A single tyrosine lies at the heart of this binding site, touched by all three CDR loops of the nanobody that starts the run. Its target is a bacterial four-helix bundle protein. Around the tyrosine the surface is greasy, with phenylalanines and leucines, while acidic residues and a lysine sit nearby. All binding effects described here come from structure prediction; none has been measured.

Target sequence: MATFQRLEDIEVWQKARELTREVYTISGHGSFAKDFALRDQIRRASVSIMSNIAEGFERSGTAEFVQFLAVAKGSAGEVVSQIYVAGDQGYIDPDQRGQLLAMADEISRMIGGLMTYLRKSGIRGAKYKLTRNPKPETRNSQ

Starting nanobody: QVQLQESGGGLVQAGGSLRLSCAASGSSRRVPFRGWYRQAPGKQREFVAISYGGREEVAGSVKGRFTISRDNAKNTVYLQMNSLEPEDTAVYYCNVFRFSYEYWGQGTQVTVSA

Modelled complex:
């Protein structure tokens, strides 16, 4: 029986996987591939996004999941910094840099949104801010 | 977009049971995060239960009385409410979370009489 609750059903994990693929591709060519320090750092940070989402998802409670998501969000920020470094060194062109930055930013925002959603499960008696109601149109990440 | 349909609400005497259902439909069939919330008259909407990753959690105020479960084949989540008390009277809303956005149903009224 297929399940909708597997790791691969987590949208932000899939986005992190896409970013990681791109990171390995761009860091495997040209002068980027020869900068072992930056190459290894950005690859590690991108994989860490995926790993922390996965570990939080498999852990025992919602509060713990939020903690791992916070670490994943930090790793997404690390990737952003390293994309800027790669751009400044001329390892990636402006279009590649722009695409990678947009991917990392989307991942960071999606992690934040998931953290906010999960934190509601621990609130007792606290005010609950309404989000936008469902509408027939598609919406972007918050 | 995700569309949600709640059902199963109604009037029940204290000590009784109800099972609420929330079927999800729309452009995506995979919805890993499902929740139940409720809003009593004059109060803020509050968390009741969440299901994700094979995990179920309920609010402390309903622990031992309410259970959340899923039927993935029907893309439906359930809230089994036992030992109902008048304080459980509220409109119950299901929600789903995906792509950083929450989708809400219209709500179903649960009224528990003394």

Residues are numbered sequentially along each chain as shown. The central tyrosine is target Tyr117. In the starting model, binder Phe33 (CDR1) and Phe97 (CDR3) both lie against it, and Tyr52 (CDR2) reaches target Phe57, Thr62, Phe65 and Leu118. This design is the first reference.

The first mutant carries F99G in CDR3, where Phe99 rests against target Glu11 and Met110. It outperforms the reference in silico and replaces it. The pose shifts, and the backbone of Gly99 now hydrogen-bonds to Glu11. Perhaps a bulky aromatic ring gains little beside a charged acid, and losing it lets the loop come closer.

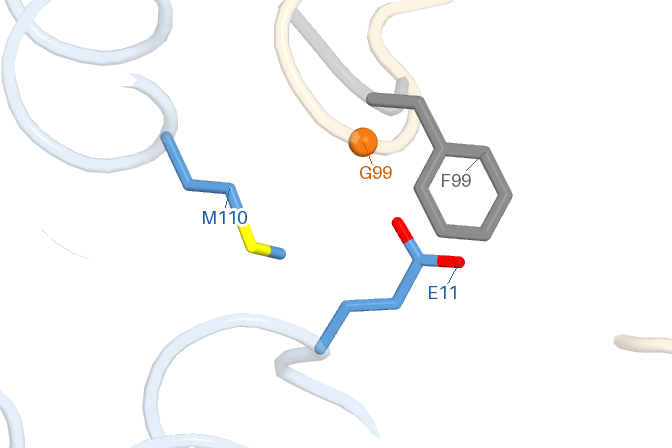
Close-up of F99G, with the old side chain in gray, the new residue in orange and target Glu11 and Met110 in blue. These views use one predicted model apiece and draw its polar contacts as dashes; the text goes by what most predictions agree on, which may be fewer bonds.

Y52D/N95V comes next. Tyr52 nestles among target Phe57, Thr62, Phe65 and Leu118, while CDR3 Asn95 touches Tyr117 and hydrogen-bonds to it. The double mutant is far inferior by the score, and the model settles on no reliable pose. A negative charge among phenylalanines is a plausible cause, though the pair leaves the two mutations unseparated.

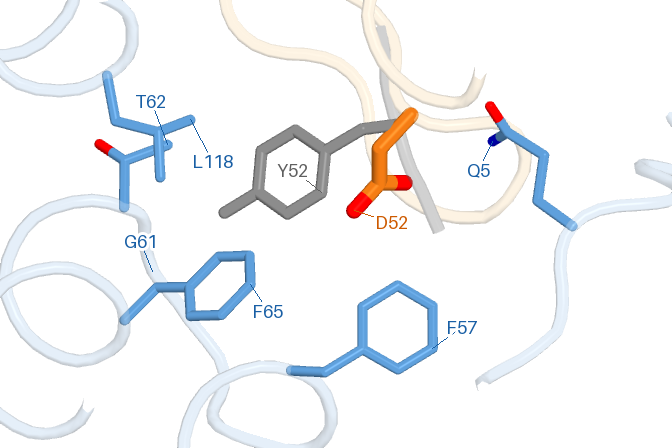
Close-up of Y52D, laid onto the earlier design's pose, with target Phe57, Thr62, Phe65 and Leu118 among the residues drawn.

Y52N/F97Y alters the same CDR2 tyrosine together with Phe97, which sits on target Gly113, Leu114 and Tyr117. Against the reference, this mutant underperforms severely in silico, again without a trustworthy pose. Asparagine is smaller and more polar than tyrosine, so it probably fills the greasy patch poorly; what F97Y contributes is unclear.

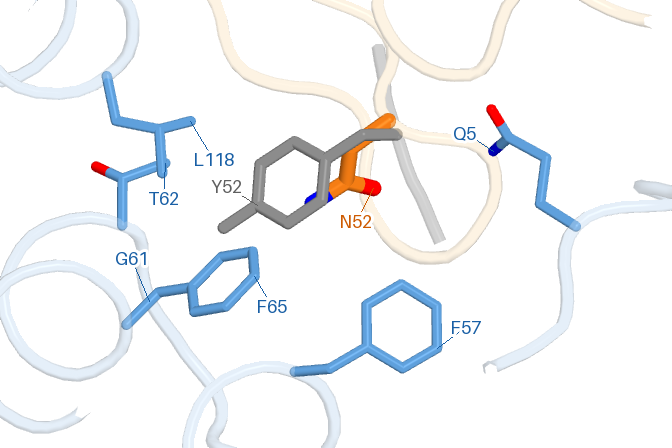
Close-up of Y52N, laid onto the earlier design's pose, with target Phe57, Thr62, Phe65 and Leu118 among the residues drawn.

In F33M/S100V, the first mutation replaces a ring that touches target Ile10, Phe65, Leu114, Tyr117 and Leu118. The second replaces a CDR3 serine that only grazes Arg109, Met110 and Gly113. By the score the mutant is far inferior. Met33 keeps only Leu114 and Tyr117, while Val100 gains contact with Arg109 and Met110. The lost aromatic contacts may outweigh that gain.

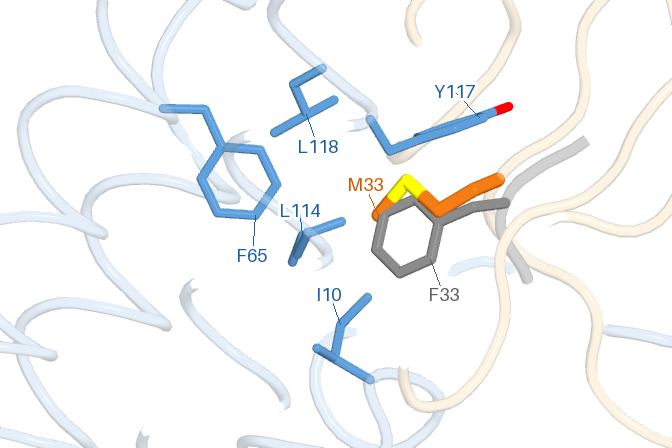
Close-up of F33M, with target Ile10, Phe65, Leu114, Tyr117 and Leu118.

R30N/G54R/R55K/F97L spans all three loops. Arg30 forms a salt bridge with target Asp9, Gly54 lies near Thr3 and Gln5, Arg55 hydrogen-bonds to the backbone of Phe57, Glu58 and Arg59, and Phe97 holds its place on Tyr117. In silico, the mutant neither outperforms nor underperforms the reference, which stays. Asn30 has no steady contact, Arg54 reaches Phe4, and Lys55 keeps a hydrogen bond to the backbone of Arg59. Leu97 touches the same three residues as Phe97, which suggests that a greasy side chain can serve there.

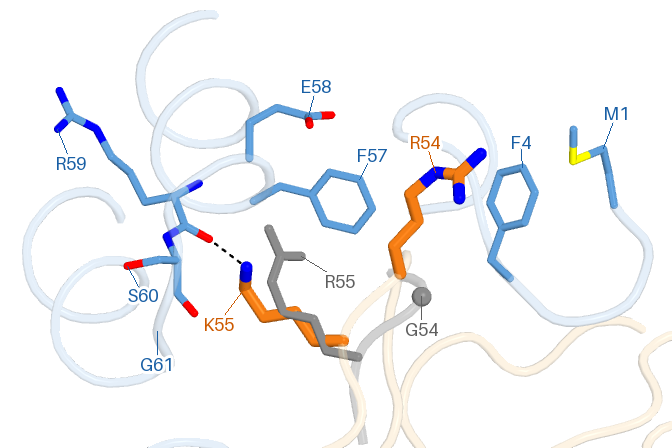
Close-up of R55K and G54R, with target Phe4, Phe57, Glu58, Arg59 and Ser60 among the residues drawn.

R55K is then made alone, in place of the arginine that bonds to those three backbone positions. By the score it is level with the reference, which is retained. Lys55 bonds to the backbone of Phe57 and rests on Ser60. Both side chains are long and positively charged, which may be why the exchange matters so little.

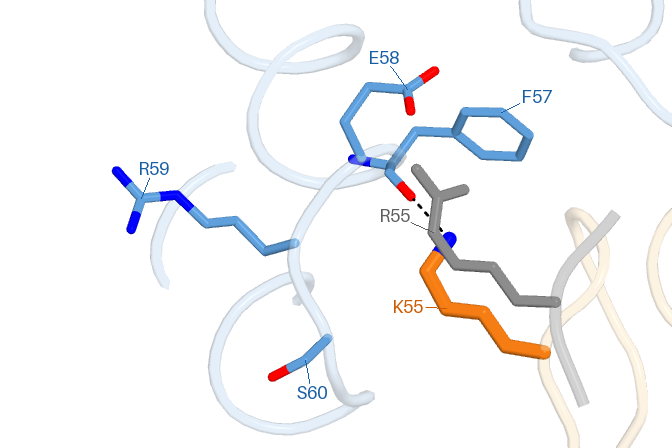
Close-up of R55K, with target Phe57, Glu58, Arg59 and Ser60.

P32V/R98K pairs a CDR1 proline lying against target Asp9 and Ile10 with a CDR3 arginine salt-bridged to Glu11. The mutant is superior by the score, and both mutations carry forward. Val32 still touches Asp9, and its backbone now hydrogen-bonds to Gln5; Lys98 preserves the salt bridge. Valine, unlike proline, has a backbone NH, which may help, but the two mutations cannot be credited separately.

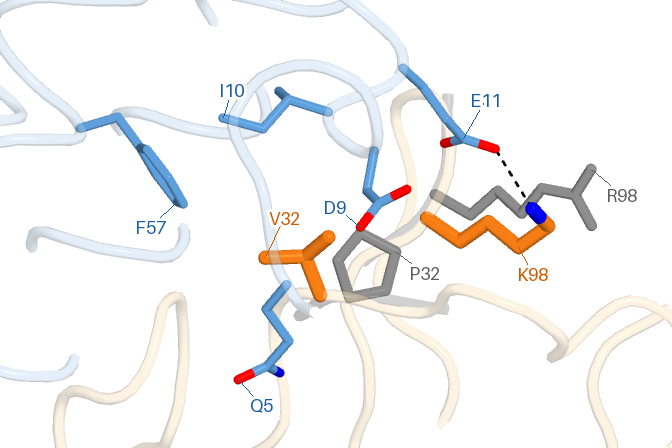
Close-up of P32V and R98K, with target Gln5, Asp9, Ile10, Glu11 and Phe57.

F97R/E102S changes two CDR3 residues that meet at Tyr117: Phe97, also on Gly113 and Leu114, and Glu102, which forms a salt bridge with target Lys120. This mutant underperforms the reference by a wide margin in silico, and its pose is not dependable. Placing a charge in a greasy contact and removing a salt bridge could each hurt.

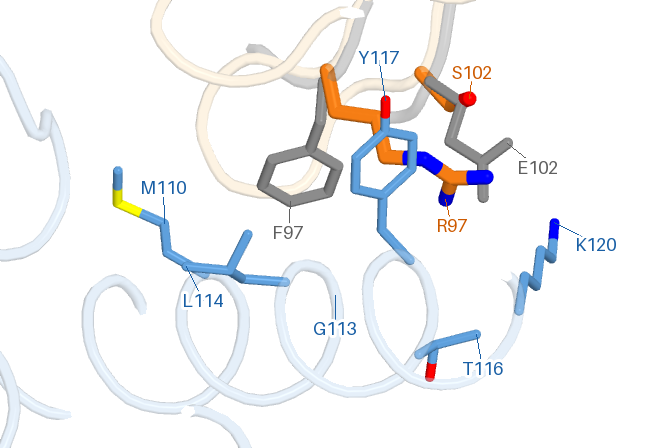
Close-up of F97R and E102S, laid onto the earlier design's pose, with target Gly113, Leu114, Tyr117 and Lys120 among the residues drawn.

F97K stands alone, replacing the same ring against Gly113, Leu114 and Tyr117. It proves far inferior by the score, with no pose the model trusts. Here the loss belongs to one mutation, and a lysine charge facing a greasy surface is the likely reason.

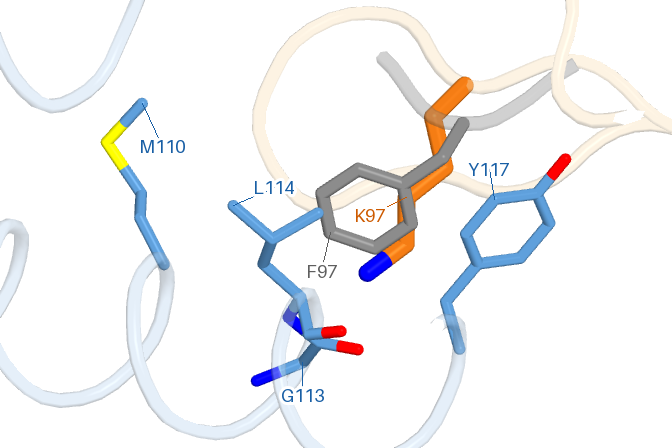
Close-up of F97K, laid onto the earlier design's pose, with target Met110, Gly113, Leu114 and Tyr117.

R30Y/F33N removes the arginine paired with Asp9 and the ring now set against Phe65, Leu114, Tyr117 and Leu118. In silico the mutant underperforms the reference heavily, and its placement is uncertain. Small, polar asparagine is a poor substitute for a buried ring, although R30Y may also contribute.

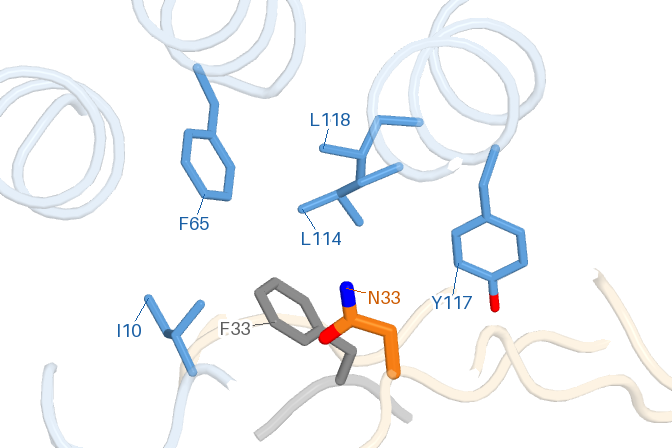
Close-up of F33N, with target Ile10, Phe65, Leu114, Tyr117 and Leu118.

R30Q/R34M/R55Y/F97K combines the Asp9 partner, an arginine close to Tyr117, the CDR2 arginine bonded to the backbone of Arg59 and Ser60, and the central CDR3 ring. The result is far inferior by the score, once more without a firm pose. F97K is enough to explain it, so the other three remain unjudged.

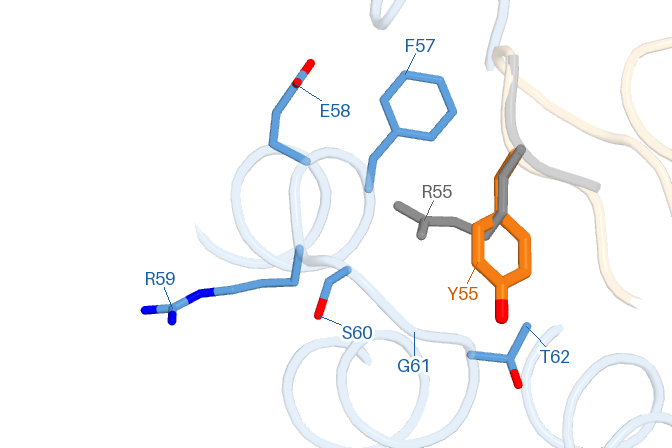
Close-up of R55Y, laid onto the earlier design's pose, with target Phe57, Arg59, Ser60 and Gly61 among the residues drawn.

Y52F/S100T trims the hydroxyl from the tyrosine lying on Phe57, Thr62 and Phe65, and enlarges the serine near Arg109 and Met110. In silico it performs on a par with the reference, which is kept. Phe52 holds its contacts and adds Leu118, while Thr100 settles on Arg109 and Met110. The aromatic ring seems to matter more than the hydroxyl.

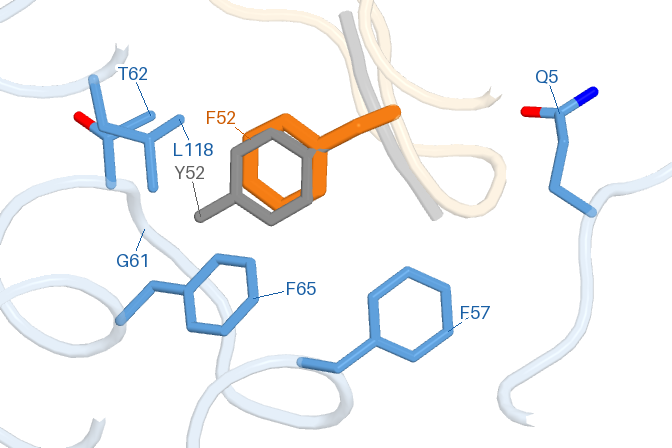
Close-up of Y52F, with target Phe57, Thr62, Phe65 and Leu118 among the residues drawn.

G53N/R55Q/N95M/E102L touches four positions: Gly53, whose backbone bonds to Gln5; Arg55, bonded to the backbone of Arg59 and Ser60; Asn95, bonded to Tyr117; and Glu102, bridged to Lys120. The mutant is neither superior nor inferior by the score, and the reference stands. Asn53 adds a bond to the backbone of Phe57, and Gln55 bonds to that of Gly61. Met95 and Leu102 lose their polar links but stay on Tyr117, which may compensate.

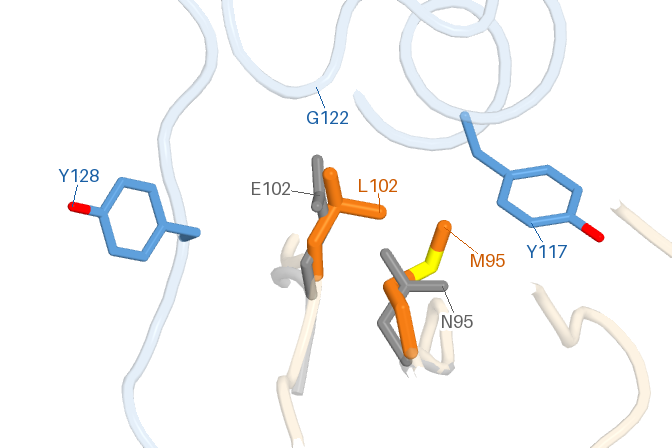
Close-up of E102L and N95M, the old binder laid onto the new pose, with target Tyr117, Gly122 and Tyr128.

R29S/R30N/R55K/E57L starts from Arg29, which has no steady contact, Arg30 on Asp9, Arg55 on the loop backbone, and Glu57, hydrogen-bonded to Thr62. It outperforms the reference in silico, and all four mutations are kept. Asn30 moves to Phe4, Lys55 bonds to the backbone of Phe57, and Leu57 rests against Ile123, a natural match of two greasy side chains. The gain belongs to the set, not to any one member.

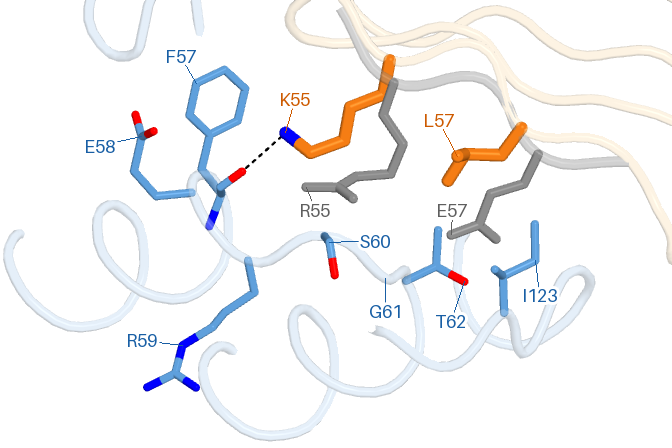
Close-up of R55K and E57L, with target Phe57, Ser60, Thr62 and Ile123 among the residues drawn.

F33E/I50L/G53N/E102D again involves the ring on Phe65, Leu114 and Tyr117, along with Ile50 on Tyr117, Gly53 near Phe4, Gln5 and Phe57, and the acid bridged to Lys120. The mutant falls far short of the reference in silico and finds no convincing pose. An acid in place of Phe33 is the most suspect change, since it puts charge among greasy residues, but the others are not excluded.

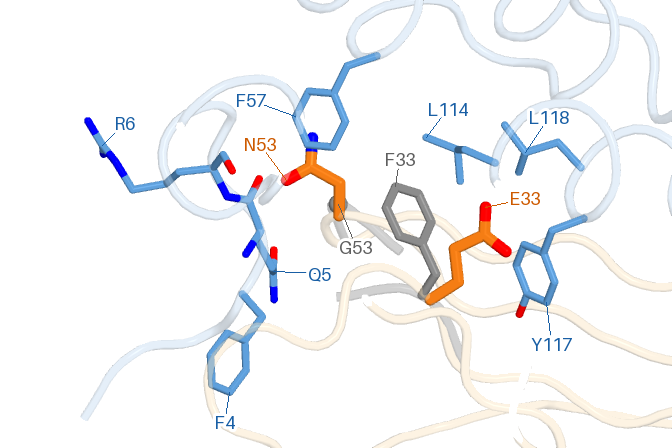
Close-up of F33E and G53N, laid onto the earlier design's pose, with target Phe4, Gln5, Phe57, Leu114 and Tyr117 among the residues drawn.

N30I/F33M/G54L/E102Q replaces the asparagine on Phe4, the same CDR1 ring, a glycine near Gln5 and the Lys120 partner. By the score it is far inferior. Met33 still touches Phe65, Leu114 and Tyr117, and Gln102 keeps a hydrogen bond to Lys120, but Ile30 leaves Phe4. These contacts do not fully account for so large a drop.

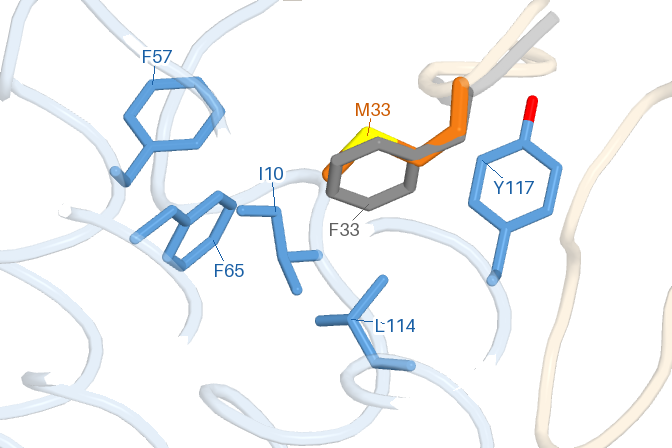
Close-up of F33M, with target Ile10, Phe57, Phe65, Leu114 and Tyr117.

The reference therefore remains the best design overall. It carries R29S, R30N, P32V, R55K, E57L, R98K and F99G, and it is predicted to be far better than the start, with a confidently modelled interface.

Final nanobody: QVQLQESGGGLVQAGGSLRLSCAASGSSSNVVFRGWYRQAPGKQREFVAISYGGKELVAGSVKGRFTISRDNAKNTVYLQMNSLEPEDTAVYYCNVFKGSYEYWGQGTQVTVSA

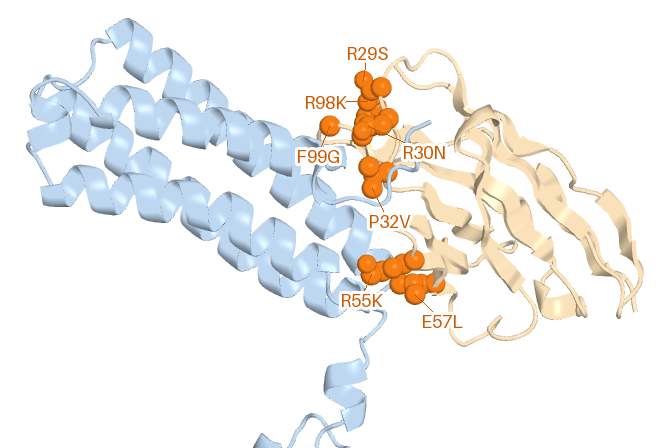
The whole final complex, with the target in pale blue, the binder in pale orange and the side chains that differ from the start as orange spheres.

What the predictions favor is a greasy, largely aromatic core around target Tyr117. At position 33 they favor phenylalanine: methionine, asparagine and glutamate all appear only in far weaker mutants, though always alongside other mutations. Position 97 needs a greasy side chain. Lysine fails there on its own, while leucine is tolerated within a set. Position 52 calls for an aromatic ring, since phenylalanine holds level in a pair, whereas aspartate and asparagine occur only in pairs that fail.

Around that core, the demands are looser. Glycine is favored over phenylalanine at 99, beside Glu11, and a positive charge at 98 can pair with that same acid. Position 55 accepts lysine as readily as arginine. Leucine at 57 suits Ile123, and asparagine at 30 can replace the salt bridge to Asp9, but both are supported only by combinations. Glu102 pairs sensibly with Lys120, yet a set containing leucine there holds level, so the need for that charge is unsettled. The clearest thing to avoid is a charged side chain at position 97, facing Leu114 and Tyr117; charge at 33 or 52 looks just as unwelcome, with less certainty.